# Antibody Fv variants against a helical surface of P56860

The binder covered a mostly helical surface of the target, the protein with UniProt accession P56860. Aspartates and glutamates were plentiful there, interspersed with an arginine and with nonpolar patches of alanine, proline, valine and phenylalanine.

Target sequence: MMTAEVRTPEQGGGPLTTEPRAPRSAPGHADASAPAFGPETDPRDIIRWALAAHPDLLMPSAFNLNGVVLLDLAAQAGYRGEVVFVDTGYHFPETLATRDRLESRYPELTFVTLNAGASPDDGQTPPDLYASDPDACCAARKVDPLQRYLKEQGPSALLNARSRDQASTRADIPFVEEGGARRRVNPLAHWTREQLEAYAAEHDLPVNPLYFDGFLSIGCWPCTRAVKPGEDARAGRWAGKGKTECGLWQGENKL

Starting Fv sequence: VH: QVQLVQSGAEVKKPGASVKLSCKASGYTFTYYQINWVRQAPGKGLEWIAEINPWNGSTYYNEKFKGRATLTADKSTSTAYMQLSSLRSEDTAVYFCARDRWANGMDVWGQGTTVTVSS VL: DIVMTQSPSSLSASVGDRVTITCKASQDIRNYVAWYQQKPGKAPKALIYAASSLQSGVPDRFTGSGSGTDFTLTISSLQPEDFADYFCQQYNSEPYTFGGGTKVEIK

All structures and outcomes were computed rather than measured, so each statement about binding is a prediction drawn from a modelled interface. Binder residues carry the prefix H: (heavy chain) or L: (light chain), and target residues have no prefix. Numbering is sequential along each chain and follows no antibody scheme. Each mutant was built from and compared with the parent sequence, meaning the best design up to that point.

## The tip of CDR-H2

In the starting design, H:W54 lay against E197, A200, A201, V207 and F212. The substitution H:W54Y was expected to hurt binding severely. The mutant could not be placed reliably on the target, which left its contacts uncertain. The smaller, more polar tyrosine ring may have been unable to cover the patch spanned by the indole.

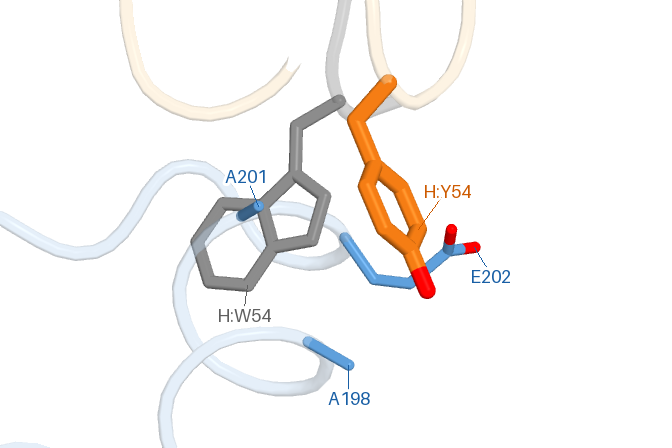
H:W54Y is shown near A198, A201 and E202 with the parent binder overlaid on the new pose (old side chain gray, new side chain orange, target residues blue). Here and below, any dashes link polar atoms that lie close in one sampled model; the description keeps to bonds found in a majority of the models.

The neighbouring H:N55 hydrogen-bonded to the A201 backbone and to D204, against which it also rested. H:N55T introduced a β-branched alcohol and was expected to hurt greatly. No dependable pose emerged. Threonine might have lacked the reach of the amide, or its branching might have strained the turn of the loop.

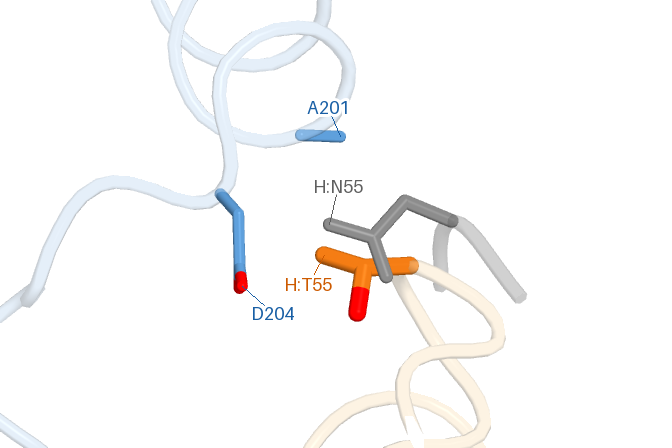
H:N55T is shown with A201 and D204.

H:N55S replaced the same amide, the partner of A201 and D204, with a short, unbranched alcohol. This too was expected to hurt substantially, and the binding geometry was unresolved. Branching alone therefore seemed insufficient to explain the threonine result.

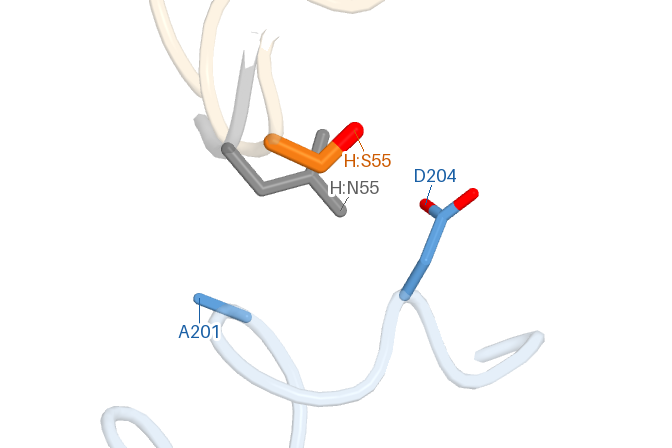
H:N55S is drawn beside A201 and D204.

H:N55G removed the side chain facing A201 and D204 altogether. It was expected to help greatly, and the mutant became the parent sequence. H:G55 only grazed A201, but H:S57 and H:Y59 now settled against D204. Plausibly, the turn favoured a backbone conformation that glycine adopts easily, asparagine tolerates, and serine and threonine adopt less readily.

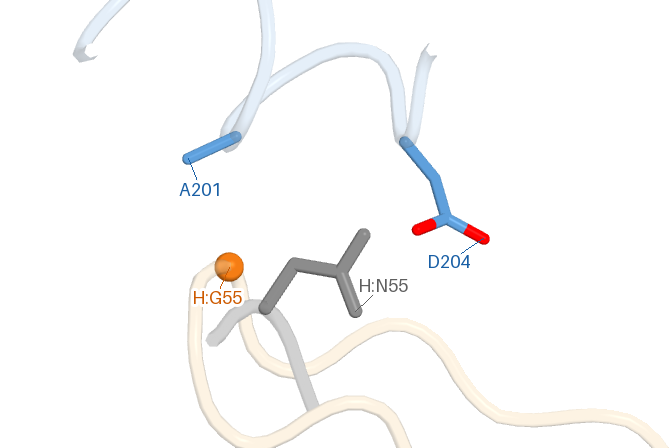
H:N55G appears alongside A201 and D204.

With glycine carried forward, H:W54M put a flexible thioether in place of the indole covering E197, A200, A201, V207 and F212. The change was expected to hurt severely, and the modelled placement was unreliable. Taken with tyrosine, this suggested that the patch needed the broad, rigid face of tryptophan, and that aromatic or nonpolar character alone was not enough.

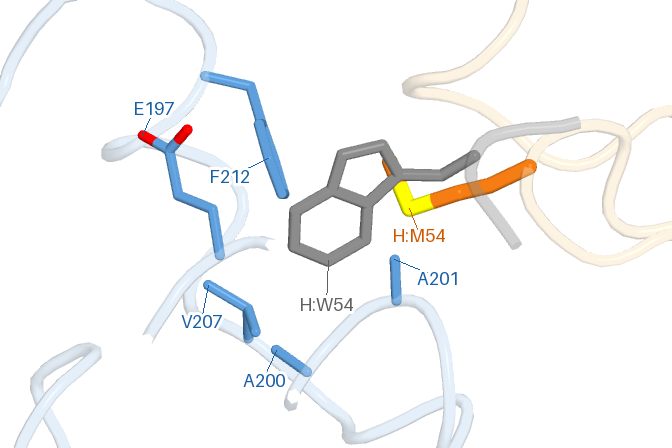
H:W54M is shown with E197, A200, A201, V207 and F212.

## CDR-L1 and CDR-H2, on either side of the site

In the parent sequence, L:R30 leaned on D100. Its replacement by a neutral amide, L:R30Q, was expected to hurt greatly. New contacts could not be assigned with confidence. Losing a positive charge probably reduced attraction to this acidic stretch of helix.

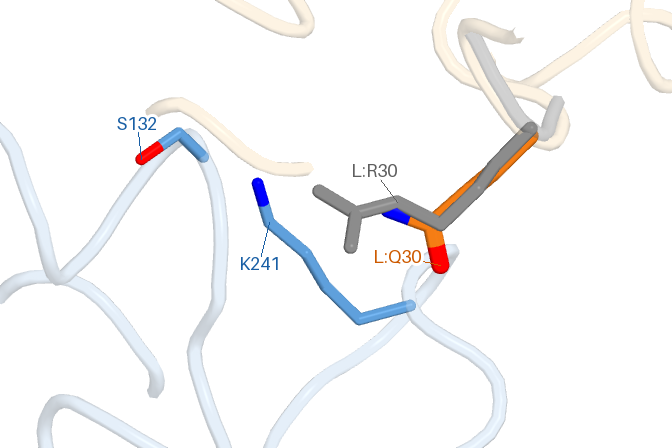
L:R30Q is shown near S132 and K241, with the parent binder superposed on the new pose.

H:G55F placed a large aromatic ring where glycine had made only glancing contact with A201. It was expected to hurt severely, and the mutant had no well-defined orientation on the target. The result fitted the proposed preference for glycine in the turn, although crowding by the ring could also have contributed.

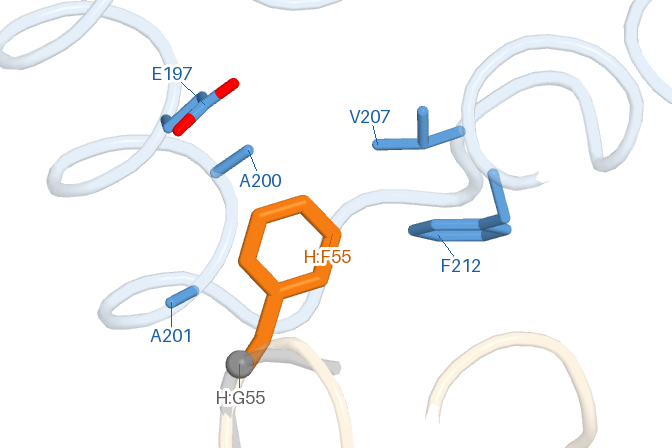
H:G55F is drawn with E197, A200, A201, V207 and F212, with the parent binder overlaid on the new pose.

## CDR-H3

H:R100 formed a salt bridge with D213, lay against P209 and hydrogen-bonded to that proline's backbone. H:R100F was expected to leave binding about the same, and the parent sequence was retained. The mutant adopted a different pose, in which H:F100 contacted V143, Q147 and N253. The similar outcome therefore did not show that phenylalanine could stand in for arginine at the original site.

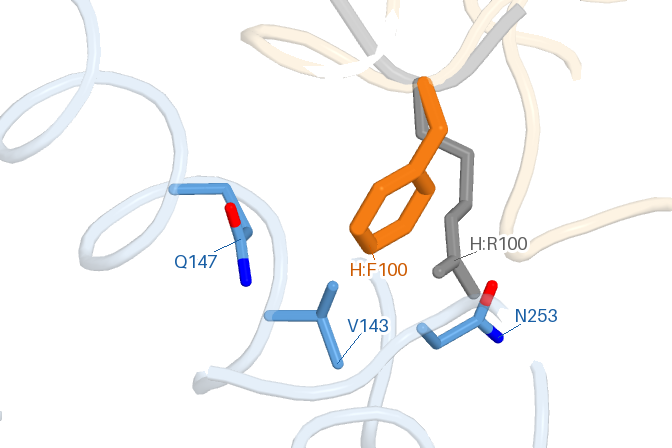
H:R100F is shown with V143, Q147 and N253 after superposition of the parent binder on the new pose.

H:W101R exchanged an indole in contact with A97, T98, R101, P206 and P209 for a long, charged side chain. This was expected to hurt substantially, and no trustworthy complex was obtained. Arginine presumably covered the nonpolar surface poorly and may have been repelled by the target's R101.

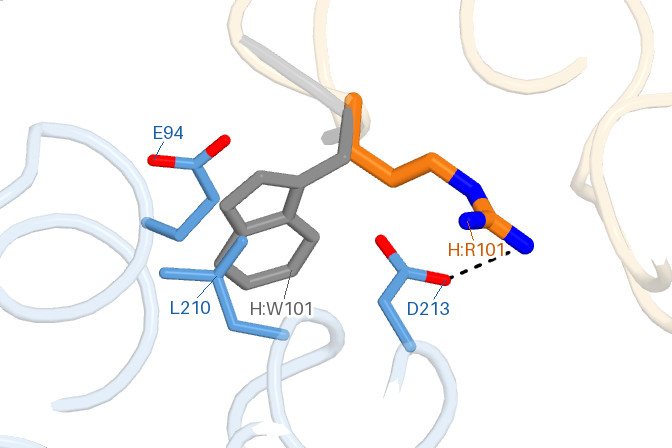
H:W101R appears near E94, L210 and D213, with the parent binder laid over the new pose.

## The base of CDR-H2

H:E50 had no persistent contact with the target. The charge reversal H:E50K was expected to help, and it joined H:N55G in the parent sequence. The lysine sat near the like-charged R101, so its own contact did not explain the gain. Elsewhere, salt bridges appeared between L:R30 and E103 and between L:E94 and R101. A more positive binder may have suited the acidic surface overall, or removing the glutamate may have left R101 freer to pair with the light chain.

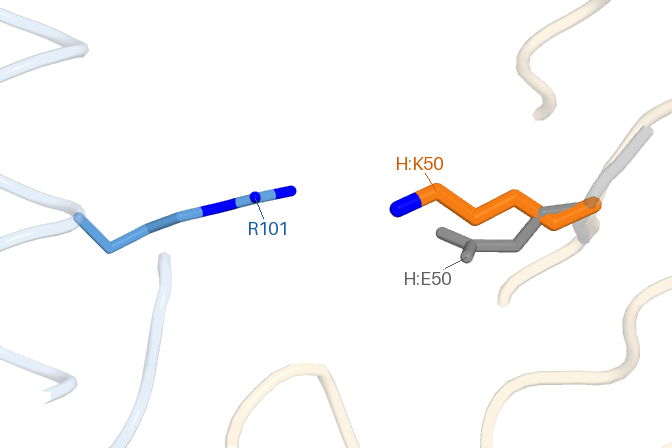
H:E50K is shown beside the target's R101.

## Paired positions across the loops

H:G55I/H:W101I put isoleucine both at the turn that brushed A201 and in place of the indole contacting A97, T98, R101, P206 and P209. Together, the substitutions were expected to hurt severely. The pose was uncertain, and their effects could not be separated. Earlier mutants made both suspect, since isoleucine is β-branched like threonine and offers much less surface than tryptophan.

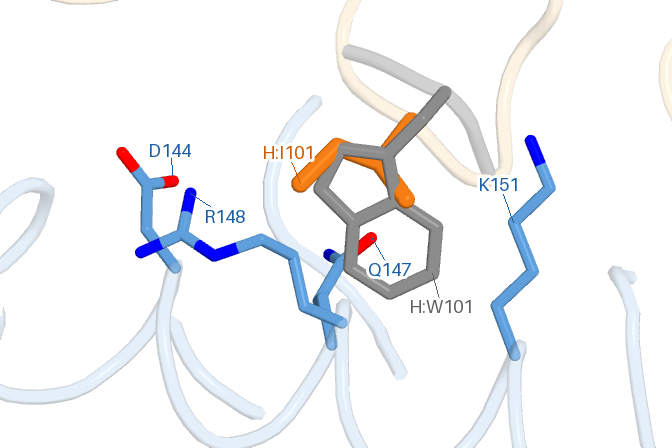
H:W101I is drawn near D144, Q147, R148 and K151, with the parent binder overlaid on the new pose.

H:N52 hydrogen-bonded to D204, while H:A102 rested on P209. The double mutant H:N52H/H:A102H was expected to hurt binding. H:H52 kept the bond to D204, and H:H102 met P93, E94 and A97. Meanwhile, H:W101 lost contact with T98 and P206, and H:K50 was no longer close to R101. The larger side chains may have shifted the loops, but the contacts did not reveal which substitution was responsible for the outcome.

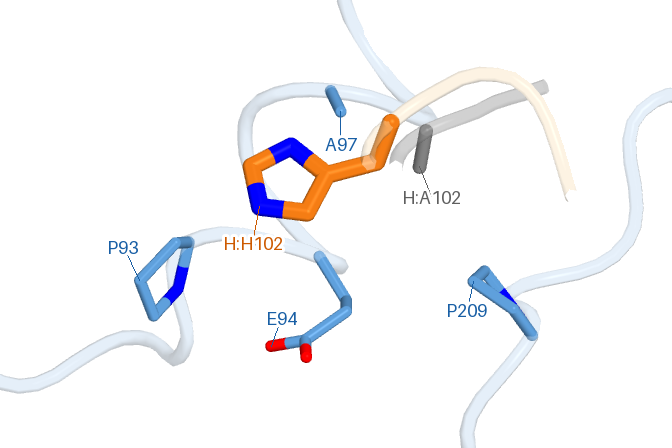
H:A102H is shown with P93, E94, A97 and P209.

H:Q33Y/H:A102Y replaced a CDR-H1 glutamine lacking steady target contact and the alanine next to P209. The pair was expected to help slightly and was carried into the parent sequence. H:Y33 hydrogen-bonded to R101 and D204 and lay against the latter, while H:Y102 covered P93, E94 and A97. H:R100 gained contact with F212 but lost its bond to the P209 backbone, and H:W101 parted from T98 and P206. These trade-offs may explain why the gain was small, and neither tyrosine could be credited alone.

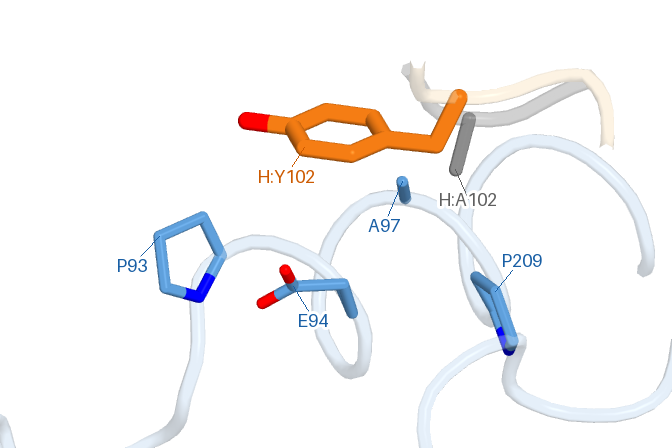
H:A102Y appears with P93, E94, A97 and P209.

H:Y33D/L:Y32N shortened a tyrosine in each chain. H:Y33 had engaged R101 and D204, whereas L:Y32 had rested on A97 and D100 and hydrogen-bonded to D100. The combination was expected to hurt and was not kept. Neither new residue held a steady target contact, H:Y59 no longer lay against D204, and the salt bridge from L:R30 to E103 disappeared. H:W101 gained contact with T98 and P209, and the L:Y91 backbone bonded to R101, apparently without compensating. The shorter side chains probably fell out of reach, and aspartate may also have been disfavoured near D204.

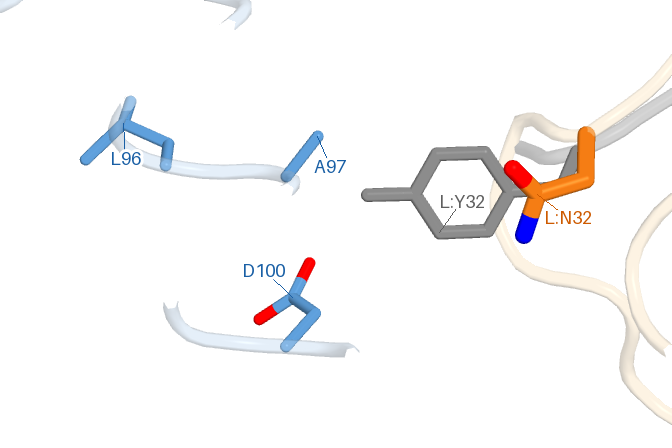
L:Y32N is shown with the target's L96, A97 and D100.

## The whole interface

The best design in the series carried H:Q33Y/H:E50K/H:N55G/H:A102Y. It was expected to bind far better than the starting Fv, and its interface was modelled with confidence.

Final Fv sequence: VH: QVQLVQSGAEVKKPGASVKLSCKASGYTFTYYYINWVRQAPGKGLEWIAKINPWGGSTYYNEKFKGRATLTADKSTSTAYMQLSSLRSEDTAVYFCARDRWYNGMDVWGQGTTVTVSS VL: DIVMTQSPSSLSASVGDRVTITCKASQDIRNYVAWYQQKPGKAPKALIYAASSLQSGVPDRFTGSGSGTDFTLTISSLQPEDFADYFCQQYNSEPYTFGGGTKVEIK

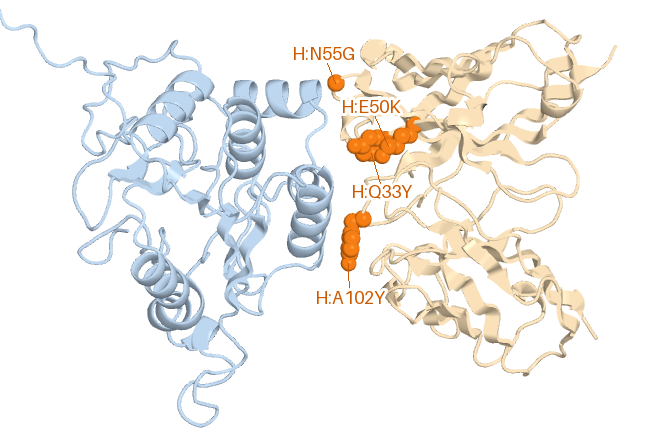
The final complex is shown with the target in pale blue, the binder in pale orange and the side chains that differ from the start as orange spheres.

The predictions favoured broad aromatic side chains on the target's nonpolar patches, with H:W54 over A200, A201, V207 and F212, and H:W101 against A97 and R101. They strongly preferred glycine at H:55, probably for the shape of the turn. Around D204, the best design placed hydrogen-bonding side chains at H:Y33, H:N52 and H:Y59, while H:Y102 and L:Y32 covered the helix from P93 to D100. Support for the tyrosines at H:33, H:102 and L:32 came only from paired substitutions.

Positive charge was favoured at L:R30, near D100 and E103, and at H:K50, where the benefit seemed indirect. H:R100 paired with D213 and appeared to help define the pose. The predictions argued against replacing either tryptophan, adding a side chain at H:55, neutralising L:R30, or shortening H:Y33 and L:Y32 together.